# Nanobody design against a SnoaL-like domain-containing protein

The target, a SnoaL-like domain-containing protein from Pseudomonadota: MNDLERLSAERACEKIVKQFAIFNDLGELEKLANLFVEDGSFARPLDPENPTVGRSEILAMLEARAPRLSRHIMTNIVIDVEGPDEARGISYVSFLSTTDVEAARPVAAEAQLFVGEYHDRFVRMPEGWRLKSRKGSMTLILNS

The starting nanobody, numbered sequentially along its chain: EVQLVESGGGLVQAGGSLRLSCVASGITSRLEFMAWYRQPPGNERDWVATIAGSYTVYADSVKGRFTVSRDNAKNTLYLQMNSLEPEDTATYYCWDYQHNIWGQGTLVTVSS

Modelled complex:
Amino acid sequence: MNDLERLSAERACEKIVKQFAIFNDLGELEKLANLFVEDGSFARPLDPENPTVGRSEILAMLEARAPRLSRHIMTNIVIDVEGPDEARGISYVSFLSTTDVEAARPVAAEAQLFVGEYHDRFVRMPEGWRLKSRKGSMTLILNS
Amino acid sequence: EVQLVESGGGLVQAGGSLRLSCVASGITSRLEFMAWYRQPPGNERDWVATIAGSYTVYADSVKGRFTVSRDNAKNTLYLQMNSLEPEDTATYYCWDYQHNIWGQGTLVTVSS
């Protein structure tokens, strides 16, 4: 794998990490689910040992959530390309939200700040790079 | 639709124990993220403990004395309070993150 191919793979996987957060926050849930392969898995930070398996099952789980206005802020995104069709990632997520979805912005967030991690596996498909798995975990909860 | 009801509060001597319950009703999905708060007389509401998925987190003032747990079959959150001190006197509230709702509270009084 030459340097250009490696950089392209890293950029594509990092974009998926950021897109996951954006699509989640904007309610673009079909686009979010399509970041996974058909049999991909997602373990939410709150429930790291119980992944949801399957693109359609992930979509259904996301659609079942109560409405929230949220921002997932991704930092410390590191992608390790392991081969032409495989990569791993780690990233930190900071999360603020409110259930007051109808309020004029800016709106007060709930007093909890969540900081967690995602550990990702990526595969290169004919249609581009996709998540094979995403496993979240909670590292810190700031309560005030 | 979703309602939280706390119970189990009362008067207890310093060094004693109480177990609080918070029963959730009107549930359309599993309640995964819940917390206990307390409001001492004349003061603001303070965070006590959180249960989030498989995680539990405690305020420094209650670590080692209080334990939060959940019985999913009963949709009930518990707070086991041991080695109670007069400073633990407060109205205790449960809170559900997903719906941002509070219970009505249960009063705990710890006498010296």
């Amino acid at each position: 794998m030459n340097d250009l191919e490696r950089l392209s793979a890293e950029r594509a996987c990092e974009k998926i990490v950021k897109q996951f957060a954006i699509f989640n926050d904007l309610g673009e849930l079909e686009k979010l689910a399509n970041l996974f392969v058909e049999d991909g898995s997602f373990a939410r930070p709150l429930d790291p040992e119980n992944p949801t398996v399957g693109r359609s099952e992930i979509l259904a789980m996301l659609e079942a959530r109560a409405p929230r206005l949220s921002r997932h802020i991704m930092t410390n995104i590191v992608i390790d390309v392991e081969g032409p069709d495989e990569a791993r990632g780690i990233s930190y997520v900071s999360f603020l939200s409110t259930t007051d979805v109808e309020a004029a912005r800016p709106v007060a967030a709930e007093a909890q700040l969540f900081v967690g991690e995602y550990h990702d596996r990526f595969v290169r498909m004919p249609e581009g790079w996709r998540l094979k798995s995403r496993k979240g975990s909670m590292t810190l909860i700031l309560n005030s | 639709e979703v309602q939280l009801v706390e119970s189990g509060g009362g008067l207890v001597q310093a060094g004693g124990s109480l177990r609080l319950s918070c029963v959730a009703s009107g549930i359309t999905s599993r309640l995964e993220f819940m917390a206990w708060y307390r409001q001492p007389p004349g003061n603001e509401r303070d965070w006590v403990a959180t249960i989030a998925g498989s995680y539990t987190v405690y305020a420094d003032s209650v670590k080692g004395r209080f334990t939060v747990s959940r019985d999913n079959a009963k949709n009930t959150l518990y707070l086991q309070m041991n080695s109670l001190e007069p400073e633990d006197t407060a109205t205790y509230y449960c809170w559900d993150y997903q719906h941002n709702i509070w219970g009505q509270g249960t009063l705990v009084t710890v006498s010296s």

All structures were computed, and each change was judged from a model's rating of the predicted interface rather than by measurement.

## 1. Positions 30 and 99

The p.Arg30Ser/p.His99Tyr variant ranked level with the parent sequence and was not kept. In the binder's CDR1, Ser30 gave up a salt bridge to target Asp47 but also escaped the like charge of target Arg44, effects that may have cancelled. In CDR3, position 99 traded a faint contact with target Thr99 for one with Ala66.

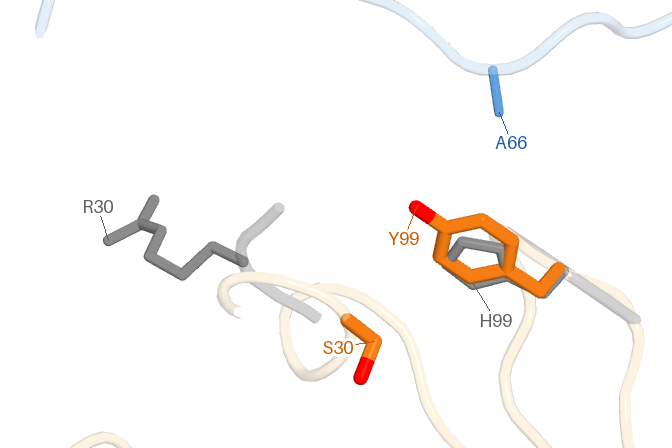
p.Arg30Ser/p.His99Tyr near target Ala66, with the old binder overlaid on the new pose (old side chains gray, new orange, target residues blue). Here and below, any dashes link polar atoms that lie close in one sampled model; only those that persist from model to model count as bonds in the text.

## 2. Positions 53 and 55

p.Gly53Asp/p.Tyr55Trp, both in CDR2, ranked worse and gave no reliable pose. Binder Tyr55 had rested against target Pro48 and Met138, hydrogen-bonding to the Met138 backbone. Tryptophan lacks its hydroxyl, and Asp53 may have brought charge too near hydrophobic target Leu46.

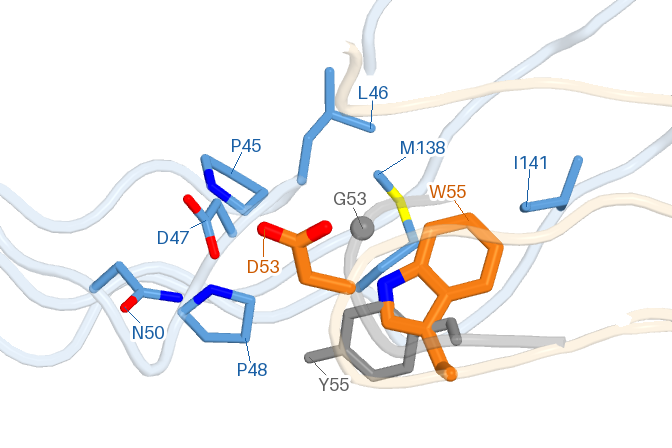
p.Gly53Asp/p.Tyr55Trp with target Leu46, Asp47, Pro48 and Met138.

## 3. Positions 55 and 97

p.Tyr55Glu/p.Tyr97Lys was computed to be neutral and was set aside. In CDR3, Tyr97 had lain against target Arg68 and Phe114 and hydrogen-bonded to Arg68 and Ser97. Lys97 kept the backbone bond to Arg68 and paired with target Glu110, at the cost of nearing Arg68's positive charge. The binder shifted, Glu55 settled against target Ile141, and gains elsewhere apparently balanced losses.

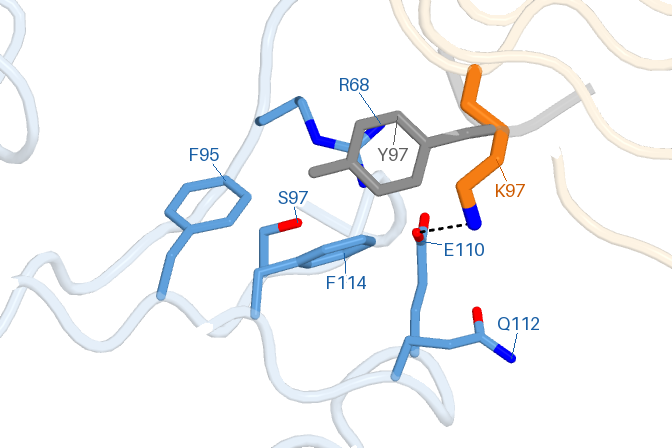
p.Tyr97Lys with target Arg68, Ser97, Glu110 and Phe114.

## 4. Positions 30 and 97

With p.Arg30Trp/p.Tyr97Glu, the nanobody was predicted to bind more weakly, and its placement was uncertain. The changes removed both the charge that paired with target Asp47 and the ring that met target Arg68 and Phe114.

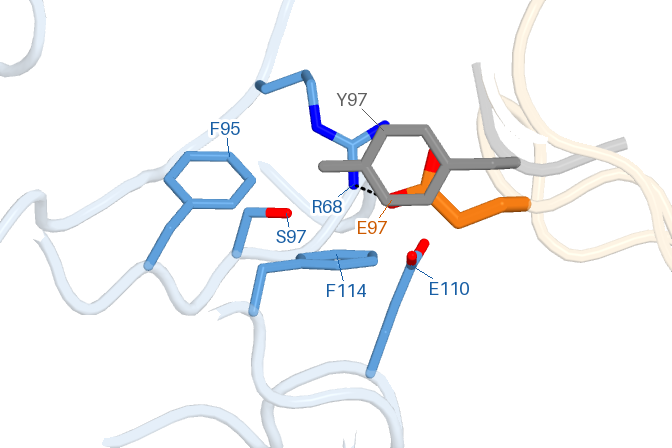
p.Tyr97Glu with target Arg68, Phe95, Glu110 and Phe114.

## 5. Positions 55 and 95

p.Tyr55Ile/p.Trp95Phe was inferior by the score. Isoleucine could not supply Tyr55's hydrogen bond to target Met138, and phenylalanine shrank the CDR3 ring lying against target Gln112. Without a dependable pose, neither could be singled out.

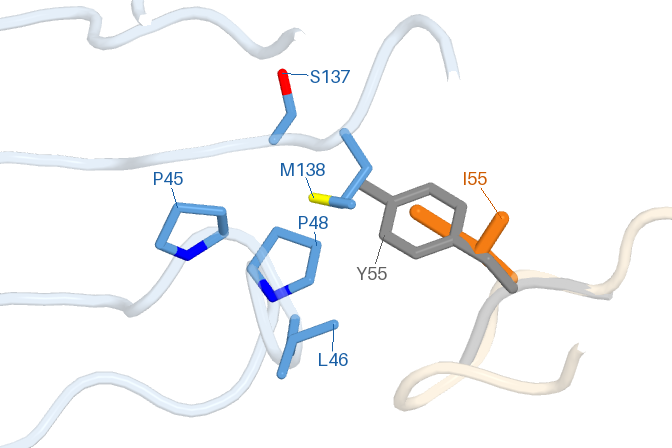
p.Tyr55Ile overlaid on the parent sequence's pose, with target Leu46, Pro48 and Met138.

## 6. Positions 29, 57 and 97

The p.Ser29Trp/p.Val57His/p.Tyr97Phe variant ranked worse and could not be placed with confidence. Binder Ser29 had made no lasting contact, and Val57 had only grazed target Ile141. Phe97 lacked the hydroxyl for Tyr97's side-chain hydrogen bonds, which may have mattered in this background.

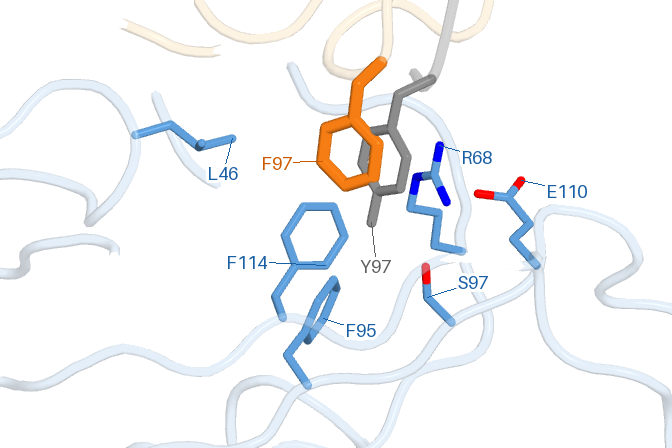
p.Tyr97Phe with target Arg68, Phe95, Ser97 and Phe114.

## 7. Positions 53 and 54

p.Gly53Met/p.Ser54Gly was computed to be unfavorable, with no clear binding mode. Both original CDR2 residues had only brushed target Leu46, and Ser54 also Pro48. Such light contacts explained little, though moving the glycine may have altered the loop's shape.

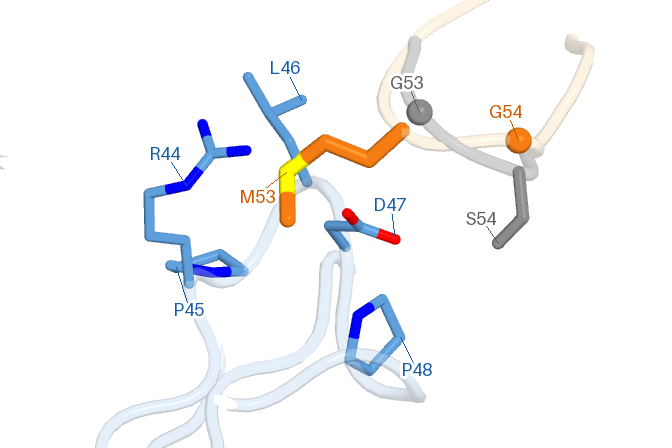
p.Gly53Met/p.Ser54Gly overlaid on the parent sequence's pose, with target Pro45, Leu46 and Pro48.

## 8. Positions 50, 54 and 97

Weaker binding was predicted for p.Thr50Lys/p.Ser54His/p.Tyr97Lys, whose pose was unresolved. Lys97 had been tolerated alongside Glu55 in variant 3. Here it may have lacked that partner, or the larger CDR2 residues may have fitted poorly near target Asn143 and Leu46.

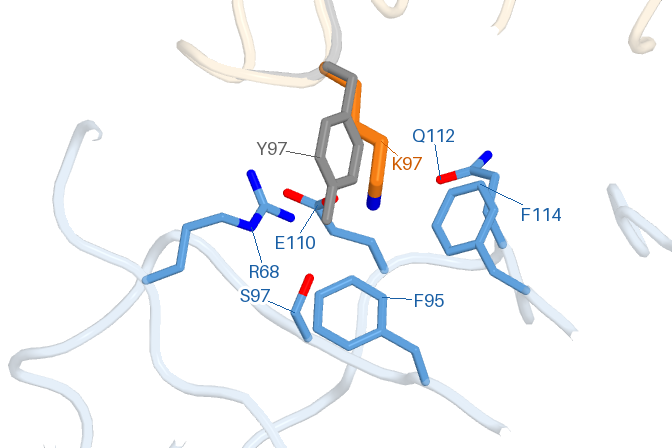
p.Tyr97Lys overlaid on the parent sequence's pose, with target Arg68, Ser97 and Glu110.

## 9. Positions 95, 97 and 98

p.Trp95Ser/p.Tyr97Glu/p.Gln98Glu ranked worse and yielded no trustworthy pose. CDR3 lost the aromatic rings that had met target Gln112, Arg68 and Phe114. The new acids evidently did not compensate, despite nearby target Arg65 and Arg68.

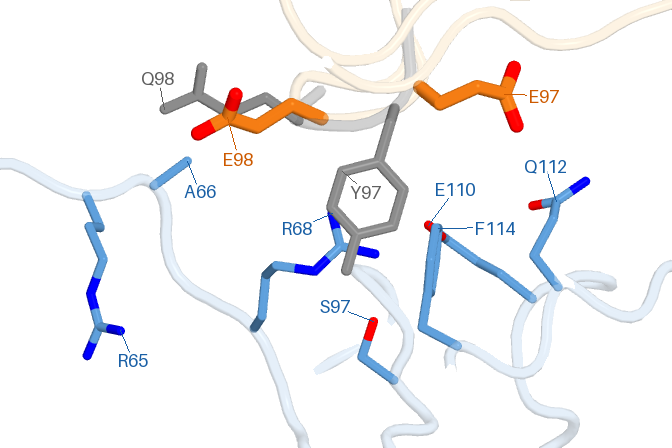
p.Tyr97Glu/p.Gln98Glu with target Arg65, Arg68 and Glu110.

## 10. Positions 29, 32 and 33

p.Ser29Trp/p.Glu32Pro/p.Phe33Tyr, all in CDR1, was predicted to bind far more tightly and became the parent sequence. Trp29 lay against the target helix at Ala60, Met61 and Ala64. Glu32 had paired with target Arg44 while sitting near acidic Asp47; uncharged Pro32 nestled against both and Leu46. Tyr33 kept the ring contacts with target Leu46 and Phe114 and added a hydrogen bond to Gln112.

The pose shifted, letting binder Arg30 hydrogen-bond to target Arg44 through its backbone and to Asn50. Binder Tyr37, Trp47 and Tyr55 lost their links to target Gln112, Asn143 and the Met138 backbone, respectively. A better-seated CDR1 probably outweighed these losses, though no single change could be credited.

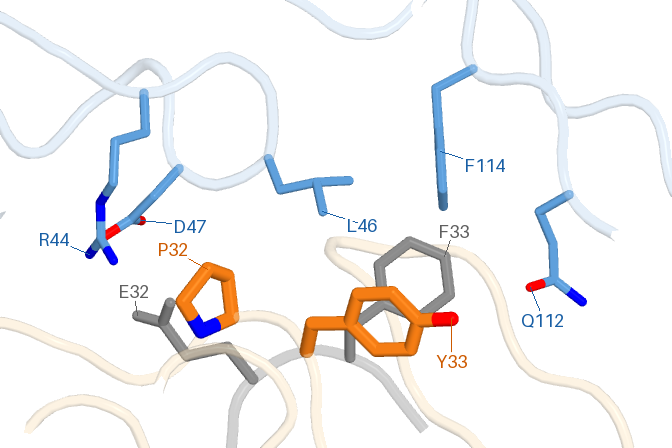
p.Glu32Pro/p.Phe33Tyr with target Arg44, Leu46, Asp47, Gln112 and Phe114.

## 11. Positions 53 and 100

The p.Gly53Phe/p.Asn100Asp variant ranked far worse, leaving no convincing pose. Binder Gly53 had skimmed target Leu46, and Asn100 target Ala66 and Thr99. Bulk in CDR2 or new charge in CDR3 could have been responsible.

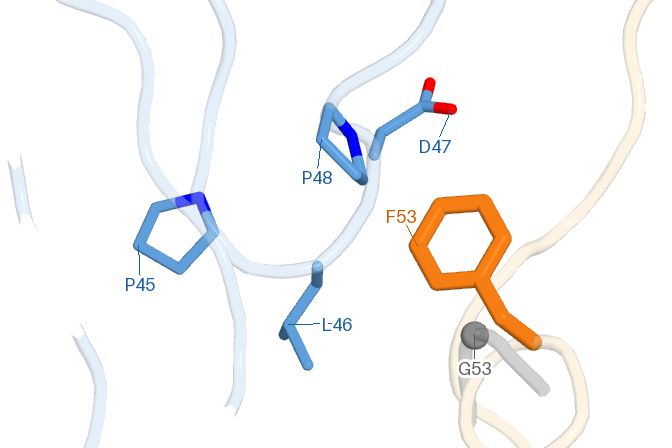
p.Gly53Phe with target Pro45, Leu46, Asp47 and Pro48.

## 12. Positions 57 and 97

p.Val57His/p.Tyr97Phe was superior by the score and was carried forward. Phe97 gave up the side-chain hydrogen bonds to target Arg68 and Ser97 but lay against Arg68 and Phe95, with a backbone bond to Arg68. His57 lightly met target Asn143, and binder Asn100 settled against target Thr99. This design differed from variant 6 only by Pro32 and Tyr33, suggesting that the benefit depended on that CDR1 pair.

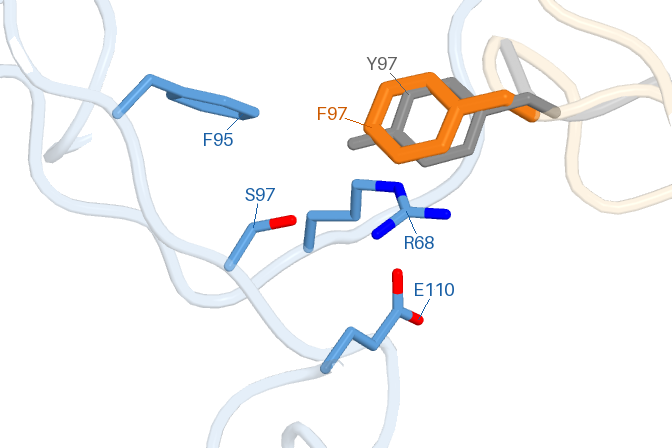
p.Tyr97Phe with target Arg68, Phe95, Ser97 and Glu110.

## 13. Positions 33, 97 and 98

p.Tyr33Leu/p.Phe97Ile/p.Gln98Glu was computed to be strongly unfavorable. Leu33 still met target Leu46 and Phe114 but could not hydrogen-bond to Gln112, and Ile97 lost the packing against target Arg68 and Phe95. Glu98 formed a salt bridge with target Arg44, while binder Arg30 and Pro32 lost their hold on it and Trp29 left target Met61. The new charge pair may have competed with CDR1.

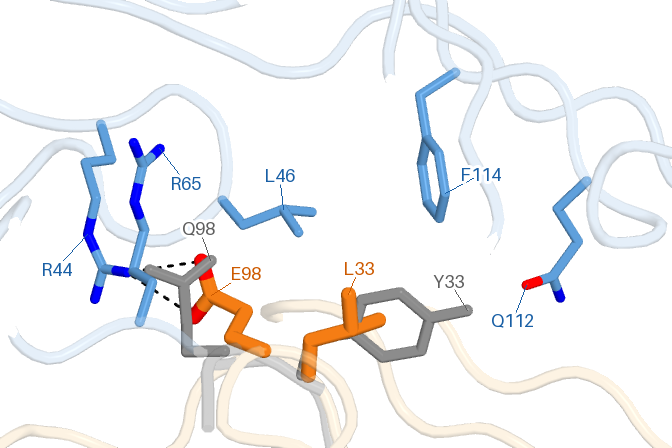
p.Tyr33Leu/p.Gln98Glu with target Arg44, Leu46, Arg65, Gln112 and Phe114.

## 14. Positions 98 and 99

p.Gln98Ser/p.His99Tyr ranked better and became the parent sequence. Ser98 dropped glutamine's contact with target Arg65 but retained the backbone-to-backbone hydrogen bond with Ala66. Tyr99 rested on target Ala64, as histidine had. These contacts did not explain the gain.

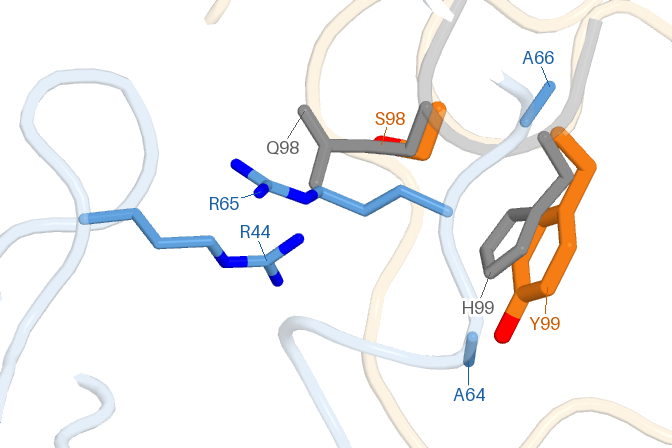
p.Gln98Ser/p.His99Tyr with target Arg44, Ala64, Arg65 and Ala66.

## 15. Positions 30, 33 and 52

Much weaker binding was predicted for p.Arg30Gly/p.Tyr33Arg/p.Ala52Leu, and no pose was credible. Gly30 removed the side chain that engaged target Asp47 and Asn50. Arg33 put charge where a ring had met target Leu46 and Phe114, and Leu52 may have crowded Leu46, which alanine already reached.

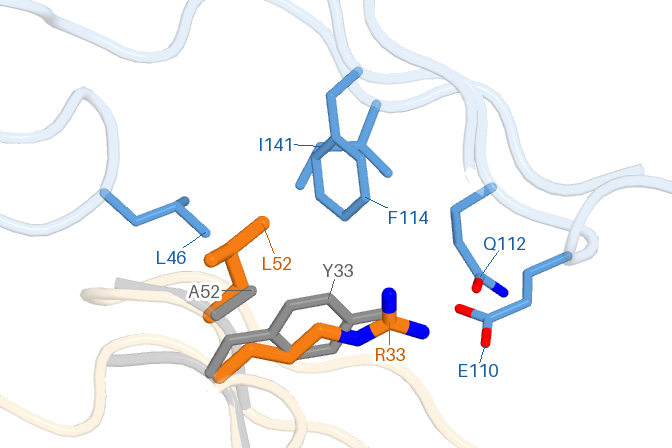
p.Tyr33Arg/p.Ala52Leu overlaid on the parent sequence's pose, with target Leu46, Gln112 and Phe114.

## 16. Positions 53 and 57

p.Gly53Met/p.His57Arg was far inferior by the score. Met53 gained packing against target Leu46 and Pro48, and Arg57 met target Asn143 as histidine had. However, binder Ala52 lost Leu46 and Tyr33 lost its bond to target Gln112, suggesting that the added bulk displaced useful neighbors.

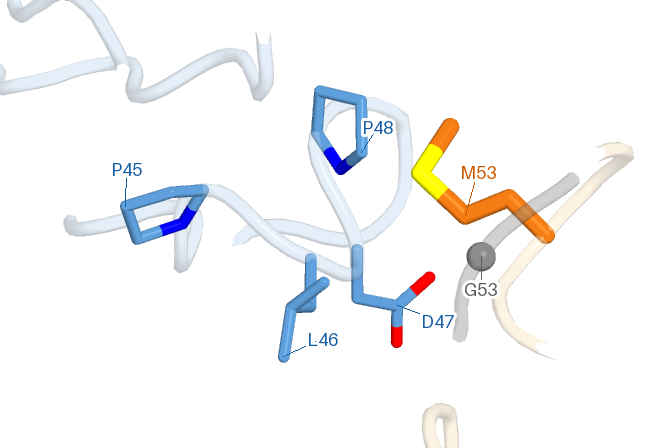
p.Gly53Met with target Pro45, Leu46, Asp47 and Pro48.

## What the predictions favored

Variant 14 was the best design, ranking far above the start with a confidently predicted interface. It carried p.Ser29Trp/p.Glu32Pro/p.Phe33Tyr/p.Val57His/p.Tyr97Phe/p.Gln98Ser/p.His99Tyr.

Final sequence: EVQLVESGGGLVQAGGSLRLSCVASGITWRLPYMAWYRQPPGNERDWVATIAGSYTHYADSVKGRFTVSRDNAKNTLYLQMNSLEPEDTATYYCWDFSYNIWGQGTLVTVSS

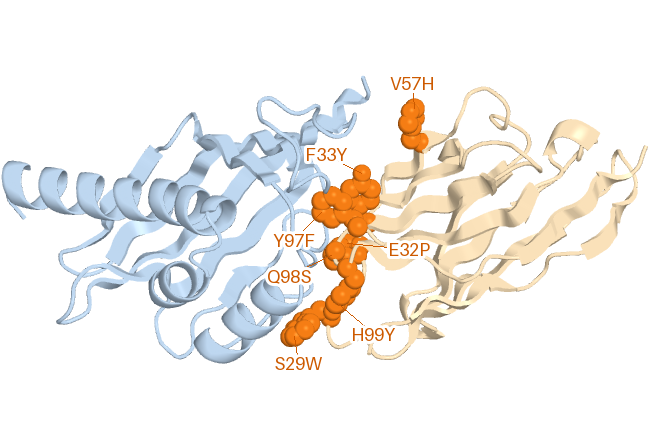
The final complex, with the target pale blue, the binder pale orange and side chains that differ from the start as orange spheres.

The predictions favored a CDR1 with tryptophan at 29 against target Ala60 and Met61, arginine at 30 for Asp47 and Asn50, proline at 32 against Arg44, Leu46 and Asp47, and tyrosine at 33 to cover Leu46 and Phe114 while bonding to Gln112. With that CDR1, they favored a CDR3 with Phe97 against target Arg68 and Phe95, a small Ser98 bonded through its backbone to Ala66, and Tyr99 on Ala64. In CDR2, binder Ala52 met target Leu46, while Tyr55 and His57 covered Ile141 and Asn143.

They disfavored replacing binder Gly53, adding acids to CDR3, and losing the aromatic ring at 33 or, usually, at 97. Every variant combined several changes, so these preferences were inferred from combinations and may depend on the surrounding sequence.